How does a small protein grip a site made mostly of β-strands, where greasy and charged side chains lie side by side? It has to satisfy backbone hydrogen bonds and cover nonpolar surface without leaving a charge stranded. Our target is a bacterial DUF7718 domain-containing protein, and our binder is a 65-residue minibinder.

Here is the target: MSNKKTEYVIRIGHLDRYRHLHISEKGKIIYFRIQYETKVGNTWYPVVRYDTAHGYAHRDILNIRGVIKKTPLFNQNYNDALTFAENDLKSNWQYYKKRFLEEENG

And here is the starting binder: QEETPMSPEERAYQELAARAMGLTVDQTVMVRITNDDGTRTVRVAPAPKSFDGAKAWLAQVEAEQ

Computed backbone of the complex, before any changes:
């Protein structure tokens, strides 16, 4: 199979980063996992993850103990789902961070 | 589906590339591309100035492979 896996991490704040992985085959996305992460103490925690691990795109919302909500992204090819997911994280990572930290404090 | 751990050699390469660009490591991004045959291409580039620029930045990096 002629697949390429692409991985990178971008720092978006002192305690915040975007982690990206996708696999493509001839320009078509066949798998992705992206997530926004925040650092609490000495540990980086995933806060929001979009991935295709179960054969369809979905969003996970997490707390420090793990996934607390899964939401499928229906009716999108993976190229479109990845674009949607990246735009959501770009636009909303600070909101997701606020909710994550409030659950840790509340 | 799982991330490949960054090797000590890859970490050292990012440090050297950042130095050569006059940047700190945190001001750079290392893009790792792993092909079917197991070969890996590593590119180090200046980080995008914001999350808003990351998509265009990646497209340029991928086009250069």
């Amino acid at each position: 199979m002629s697949n390429k896996k692409t991985e990178y991490v971008i720092r978006i704040g002192h305690l915040d980063r975007y982690r990206h992985l996708h696999i493509s085959e001839k320009g078509k996305i066949i798998y992705f996992r992206i997530q926004y992460e925040t650092k609490v103490g000495n540990t980086w925690y995933p806060v929001v993850r979009y991935d295709t691990a179960h054969g369809y795109a979905h969003r996970d919302i997490l707390n420090i103990r793990g996934v607390i909500k899964k939401t499928p992204l229906f009716n999108q090819n993976y190229n479109d789902a990845l674009t949607f997911a990246e735009n959501d994280l770009k636009s909303n990572w600070q909101y997701y961070k606020k909710r994550f930290l409030e659950e840790e404090n509340g | 589906q799982e991330e490949t751990p960054m090797s000590p050699e890859e970490r050292a390469y990012q440090e050297l590339a950042a130095r050569a660009m006059g940047l700190t490591v945190d001001q750079t991004v290392m893009v790792r591309i792993t092909n079917d045959d197991g070969t890996r291409t590593v590119r180090v580039a200046p980080a995008p100035k914001s999350f808003d620029g990351a998509k265009a930045w990646l497209a340029q990096v991928e086009a250069e492979q």

Every structure and outcome that follows is computed, and none has experimental confirmation. Each variant adds one mutation to the running best, which begins as the starting binder.

## T34E in the first strand

What does T34E do to the binder's predicted affinity? Nothing meaningful, so threonine stays. Both residues form a backbone hydrogen bond with target K5. Threonine also rests against that lysine, whereas glutamate forms a salt bridge with it, apparently an even trade.

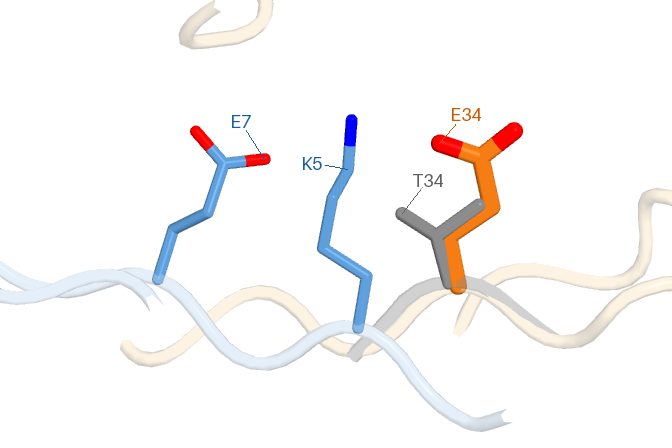
T34E beside target K5 and E7, with the old side chain gray, the new one orange and target residues blue. These views use one predicted model apiece and draw its polar contacts as dashes; only those that persist from model to model count as bonds in the text.

## W57A in the second helix

Would you say W57A pushes predicted affinity up or down? Down, and we keep tryptophan. Its ring lies against target Y8, while alanine has no stable contact with the target. Uncovering the tyrosine probably explains the loss, though hydrogen bonds to target E7 and S2 also disappear.

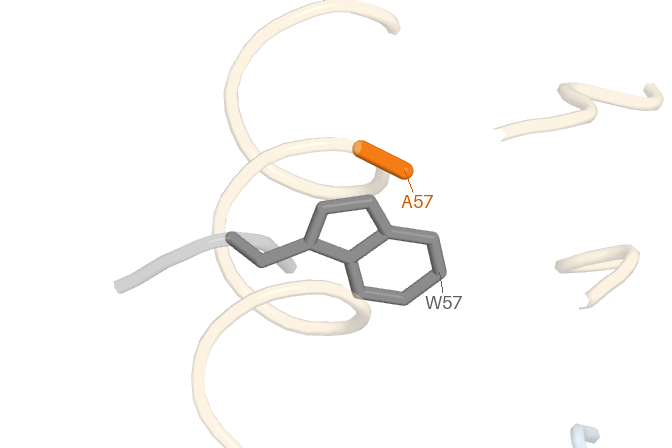
W57A, with the old binder laid onto the new pose and no target residue near enough to draw.

## A54V in the second helix

What should we expect of A54V relative to the running best? Binding is predicted to improve, and this variant becomes the running best. Alanine only grazes target I10, but valine packs against both Y8 and I10, suggesting that its extra methyl groups fill a gap. Nearby, binder K55 gains a salt bridge with target E86.

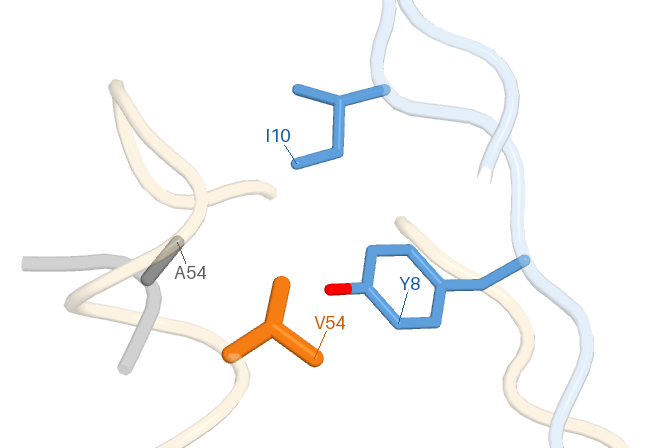
A54V with target Y8 and I10, the old binder laid onto the new pose.

## K55V in the second helix

Is modelled binding increased, decreased or unchanged by K55V? Decreased, so lysine stays. Its positive tip pairs with target E86, which the short, nonpolar valine scarcely reaches. The missing polar interaction is a likely cause, although binder F51 also loses contact with target Y8 and E86.

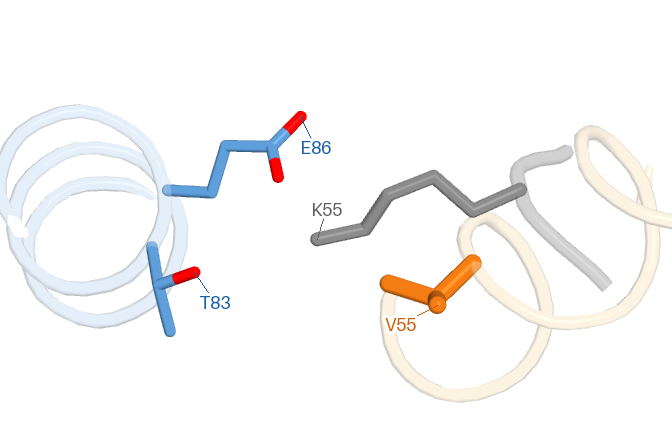
K55V with target T83 and E86.

## A47M in a loop

Does A47M sacrifice binding strength? No, predicted strength is preserved, but without a gain we keep alanine. Methionine reaches target I10 and R11, where alanine makes no lasting contact. Binder F51 meanwhile loses some of its packing, so the changes may cancel.

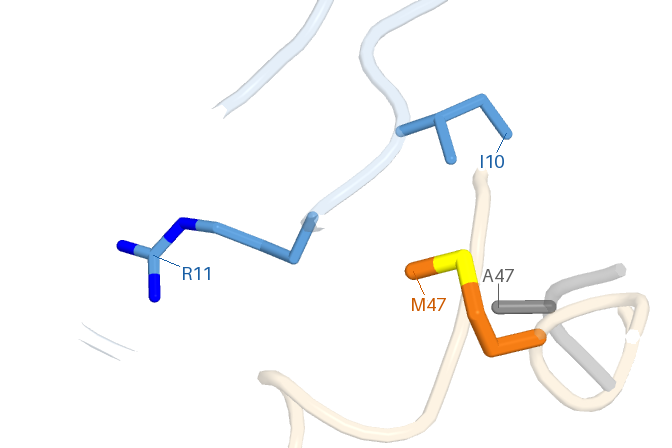
A47M with target I10 and R11.

## L58V in the second helix

Is the L58V variant predicted to improve on the running best? Yes, and it is carried forward with A54V. In the A54V background, leucine merely brushes target T6, whereas valine settles against target Y8. The smaller side chain seems to fit better beside that ring.

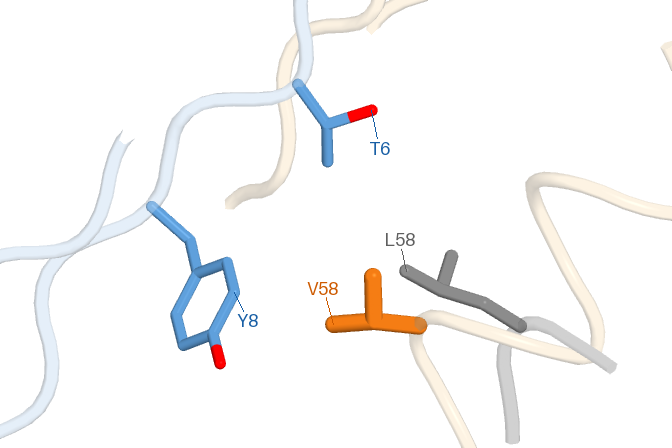
L58V with target T6 and Y8.

## V29I in the first strand

What happens to predicted affinity with V29I? It holds steady, and valine stays. Valine already touches target I10, and isoleucine keeps that contact while adding target Y8. Perhaps the binder's helix covers the tyrosine well enough that another carbon adds little.

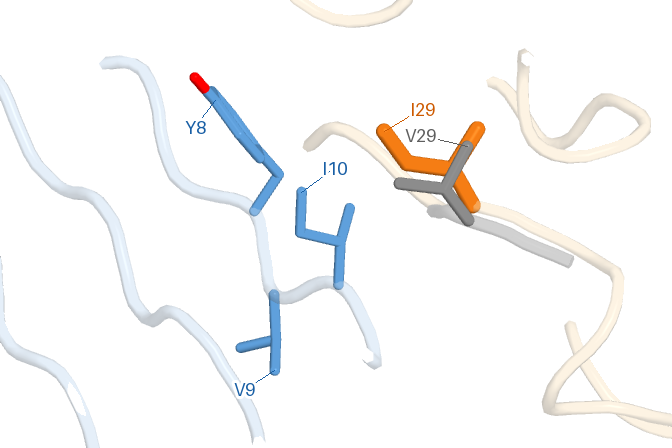
V29I with target Y8, V9 and I10.

## E3F near the N-terminus

Which way do you think E3F moves modelled affinity? Up, and the mutation joins the running best. Glutamate touches target R19 and L21 and forms a salt bridge with the arginine, but sits near the like charge of target E7. Phenylalanine spreads across target R19, H20, L21, R33 and Q35, while binder E2 gains a salt bridge with target R33. Broader packing and relief from repulsion plausibly outweigh the lost ion pair.

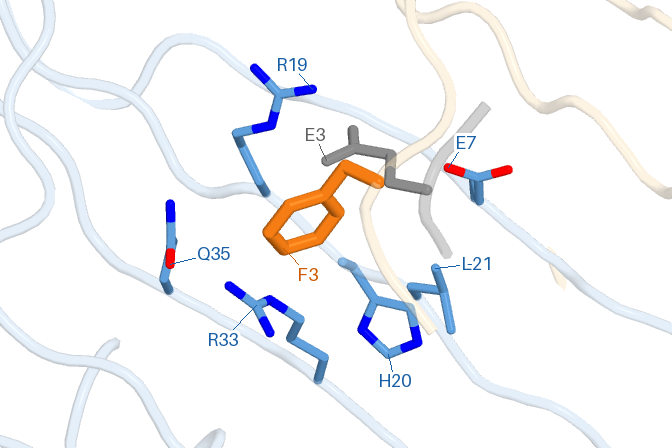
E3F with target E7, R19, H20, L21, R33 and Q35.

## N35R in the first strand

How is N35R expected to bind compared with the running best? Comparably, so asparagine stays. Either side chain only skims target N3 and K4, and arginine's added length and charge find no firm partner.

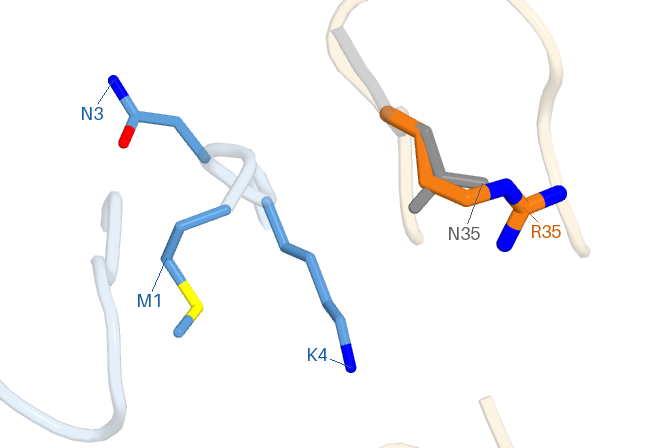
N35R with target M1, N3 and K4.

## S50D in a loop

Would you class predicted binding after S50D as increased, decreased or unchanged? Unchanged, and we keep serine. Neither residue makes a persistent contact with the target, so the new negative charge presumably has little to act on.

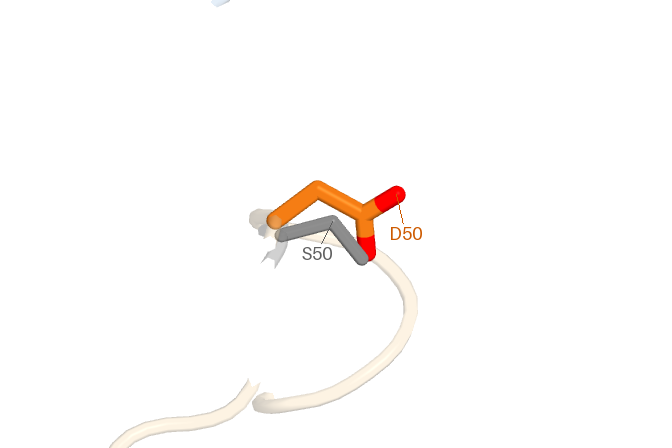
S50D, with no target residue close enough to draw.

## V31N in the first strand

Does V31N cost binding strength? Yes, the predicted loss is large, and valine stays. Both residues make only glancing contact with target T6, E7 and Y8, so the contacts do not explain it. One possibility is that valine, which favors strands and buries easily, supports the binder's fold in a way that polar asparagine cannot.

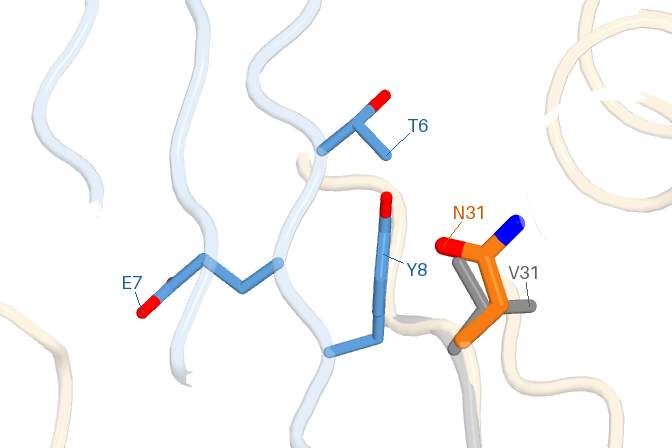
V31N with target T6, E7 and Y8.

## F51W in the second helix

Would F51W be a predicted improvement on the running best? No, it is roughly equal, and phenylalanine stays. That ring already lies against target I12, Y18 and K90. Tryptophan adds target I10 and L89, but binder V29 loses its own contact with I10, so the larger ring may mostly redistribute the packing.

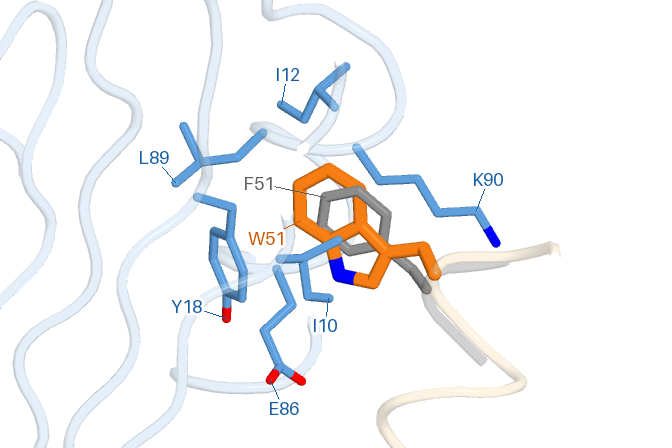
F51W with target I10, I12, Y18, E86, L89 and K90.

## F3D near the N-terminus

What does F3D do to computed affinity? It lowers it, so we keep phenylalanine. Aspartate forms a salt bridge with target R33, but gives up the ring's broad packing and returns a negative charge to the vicinity of target E7. Binder Q1 also lets go of target Y31. As with glutamate here, an ion pair seems a poor substitute for the ring.

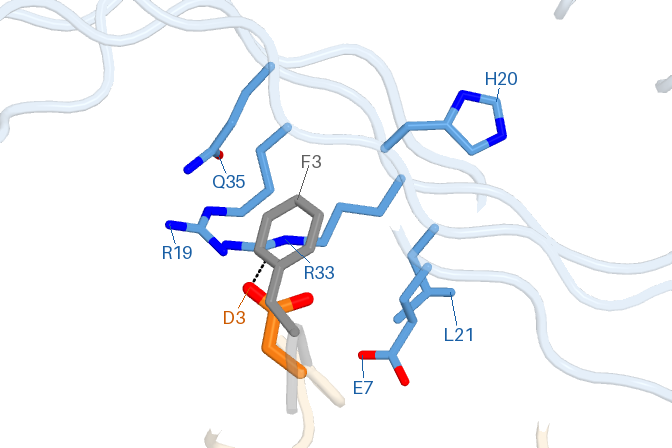
F3D with target E7, R19, H20, L21, R33 and Q35.

## D36K in a loop

Does D36K, in your view, send predicted affinity up or down? Neither, it seems, and aspartate stays. Aspartate rests on target N3 and hydrogen-bonds to its backbone, while lysine bonds to the backbone of target M1 and touches S2. This end of the target appears to accommodate either charge.

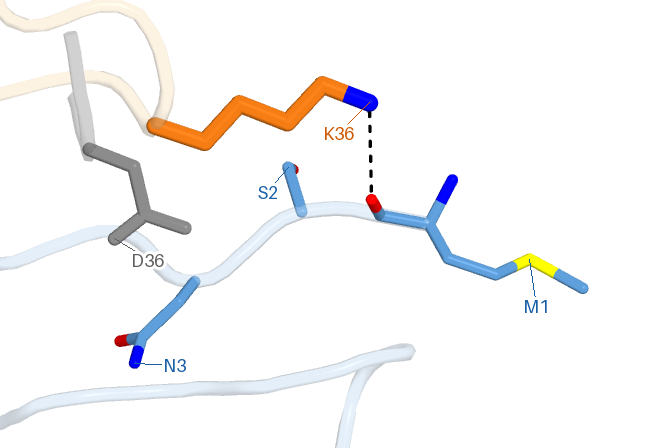
D36K with target M1, S2 and N3.

## T34E in a new background

What is the expected outcome of T34E now that the binder carries E3F/A54V/L58V? Binding is again predicted to be comparable, and threonine stays. As before, packing against target K5 gives way to a salt bridge while the backbone hydrogen bond persists. The strand pairing may matter more than the choice between these side chains.

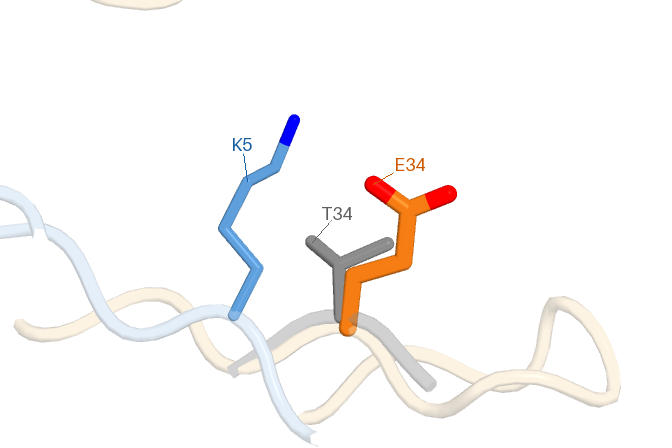
T34E with target K5.

## Q1D at the N-terminus

Does Q1D increase modelled binding, decrease it or leave it unchanged? It leaves it about unchanged, so glutamine stays. Both residues lie against target I23 and Y31 and hydrogen-bond to Y31 through the backbone, an arrangement that apparently does not need glutamine's amide.

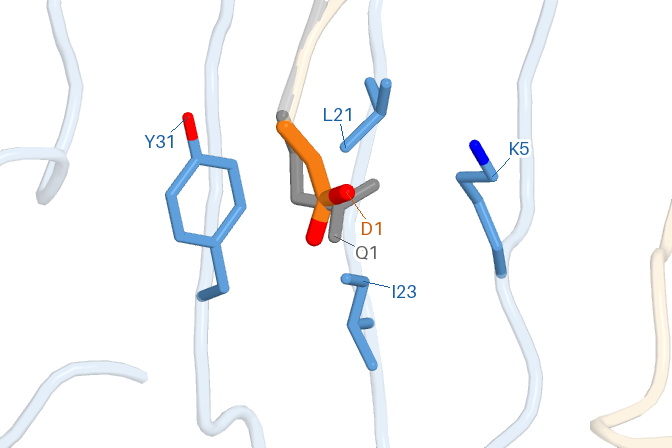
Q1D with target K5, L21, I23 and Y31.

## K55N in the second helix

Is binding strength sacrificed by K55N? No, it is predicted to hold, and the running best keeps lysine. Asparagine replaces the salt bridge to target E86 with hydrogen bonds to target E86 and Y8. Recall that valine fares worse here: together, these variants suggest that a polar partner matters and a positive charge is optional.

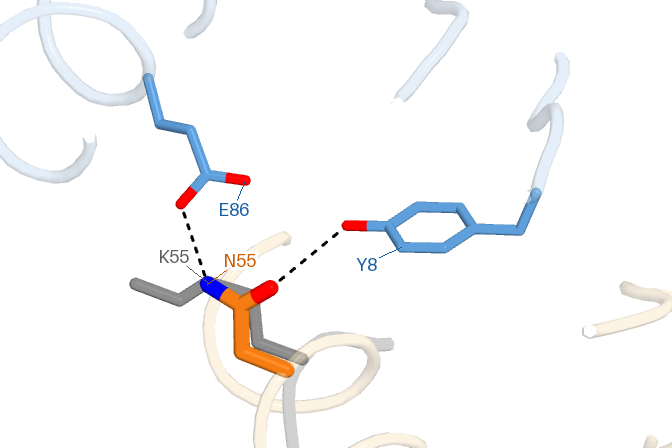
K55N with target Y8 and E86.

## What this target wants

The best design overall carries E3F/A54V/L58V. It is predicted to bind far better than the starting binder, and its interface is modelled with confidence.

Its sequence is: QEFTPMSPEERAYQELAARAMGLTVDQTVMVRITNDDGTRTVRVAPAPKSFDGVKAWVAQVEAEQ

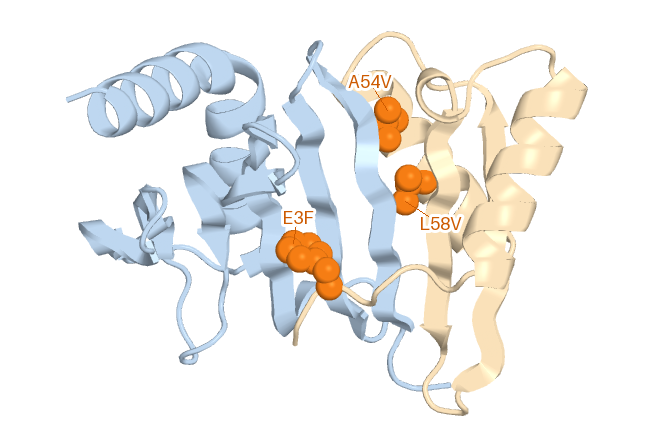
The whole final complex, with the target pale blue, the binder pale orange and the side chains that differ from the start as orange spheres.

So what do the predictions favor? At the center, binder R32 and T34 pair backbone to backbone with target E7 and K5. Beside that strand, the predictions favor nonpolar cover for target Y8 and I10, with compact valines at binder positions 54 and 58 and tryptophan over alanine at 57. Either phenylalanine or tryptophan serves at binder position 51, against target I12 and Y18.

At binder position 3, they favor an aromatic ring over an acid, lying across the patch around target R19, L21 and R33. At binder position 55, they favor a polar side chain that can engage target E86, whether lysine or asparagine. Binder position 31 is best left as valine, despite its light contact with the target.

The binder changes to avoid are an acid at 3, asparagine at 31, valine at 55 and alanine at 57. The charged substitutions tried at 1, 34, 35, 36 and 50 make little predicted difference, and neither does extra bulk at 29, 47 or 51, so touching more of the target does not by itself make a better design.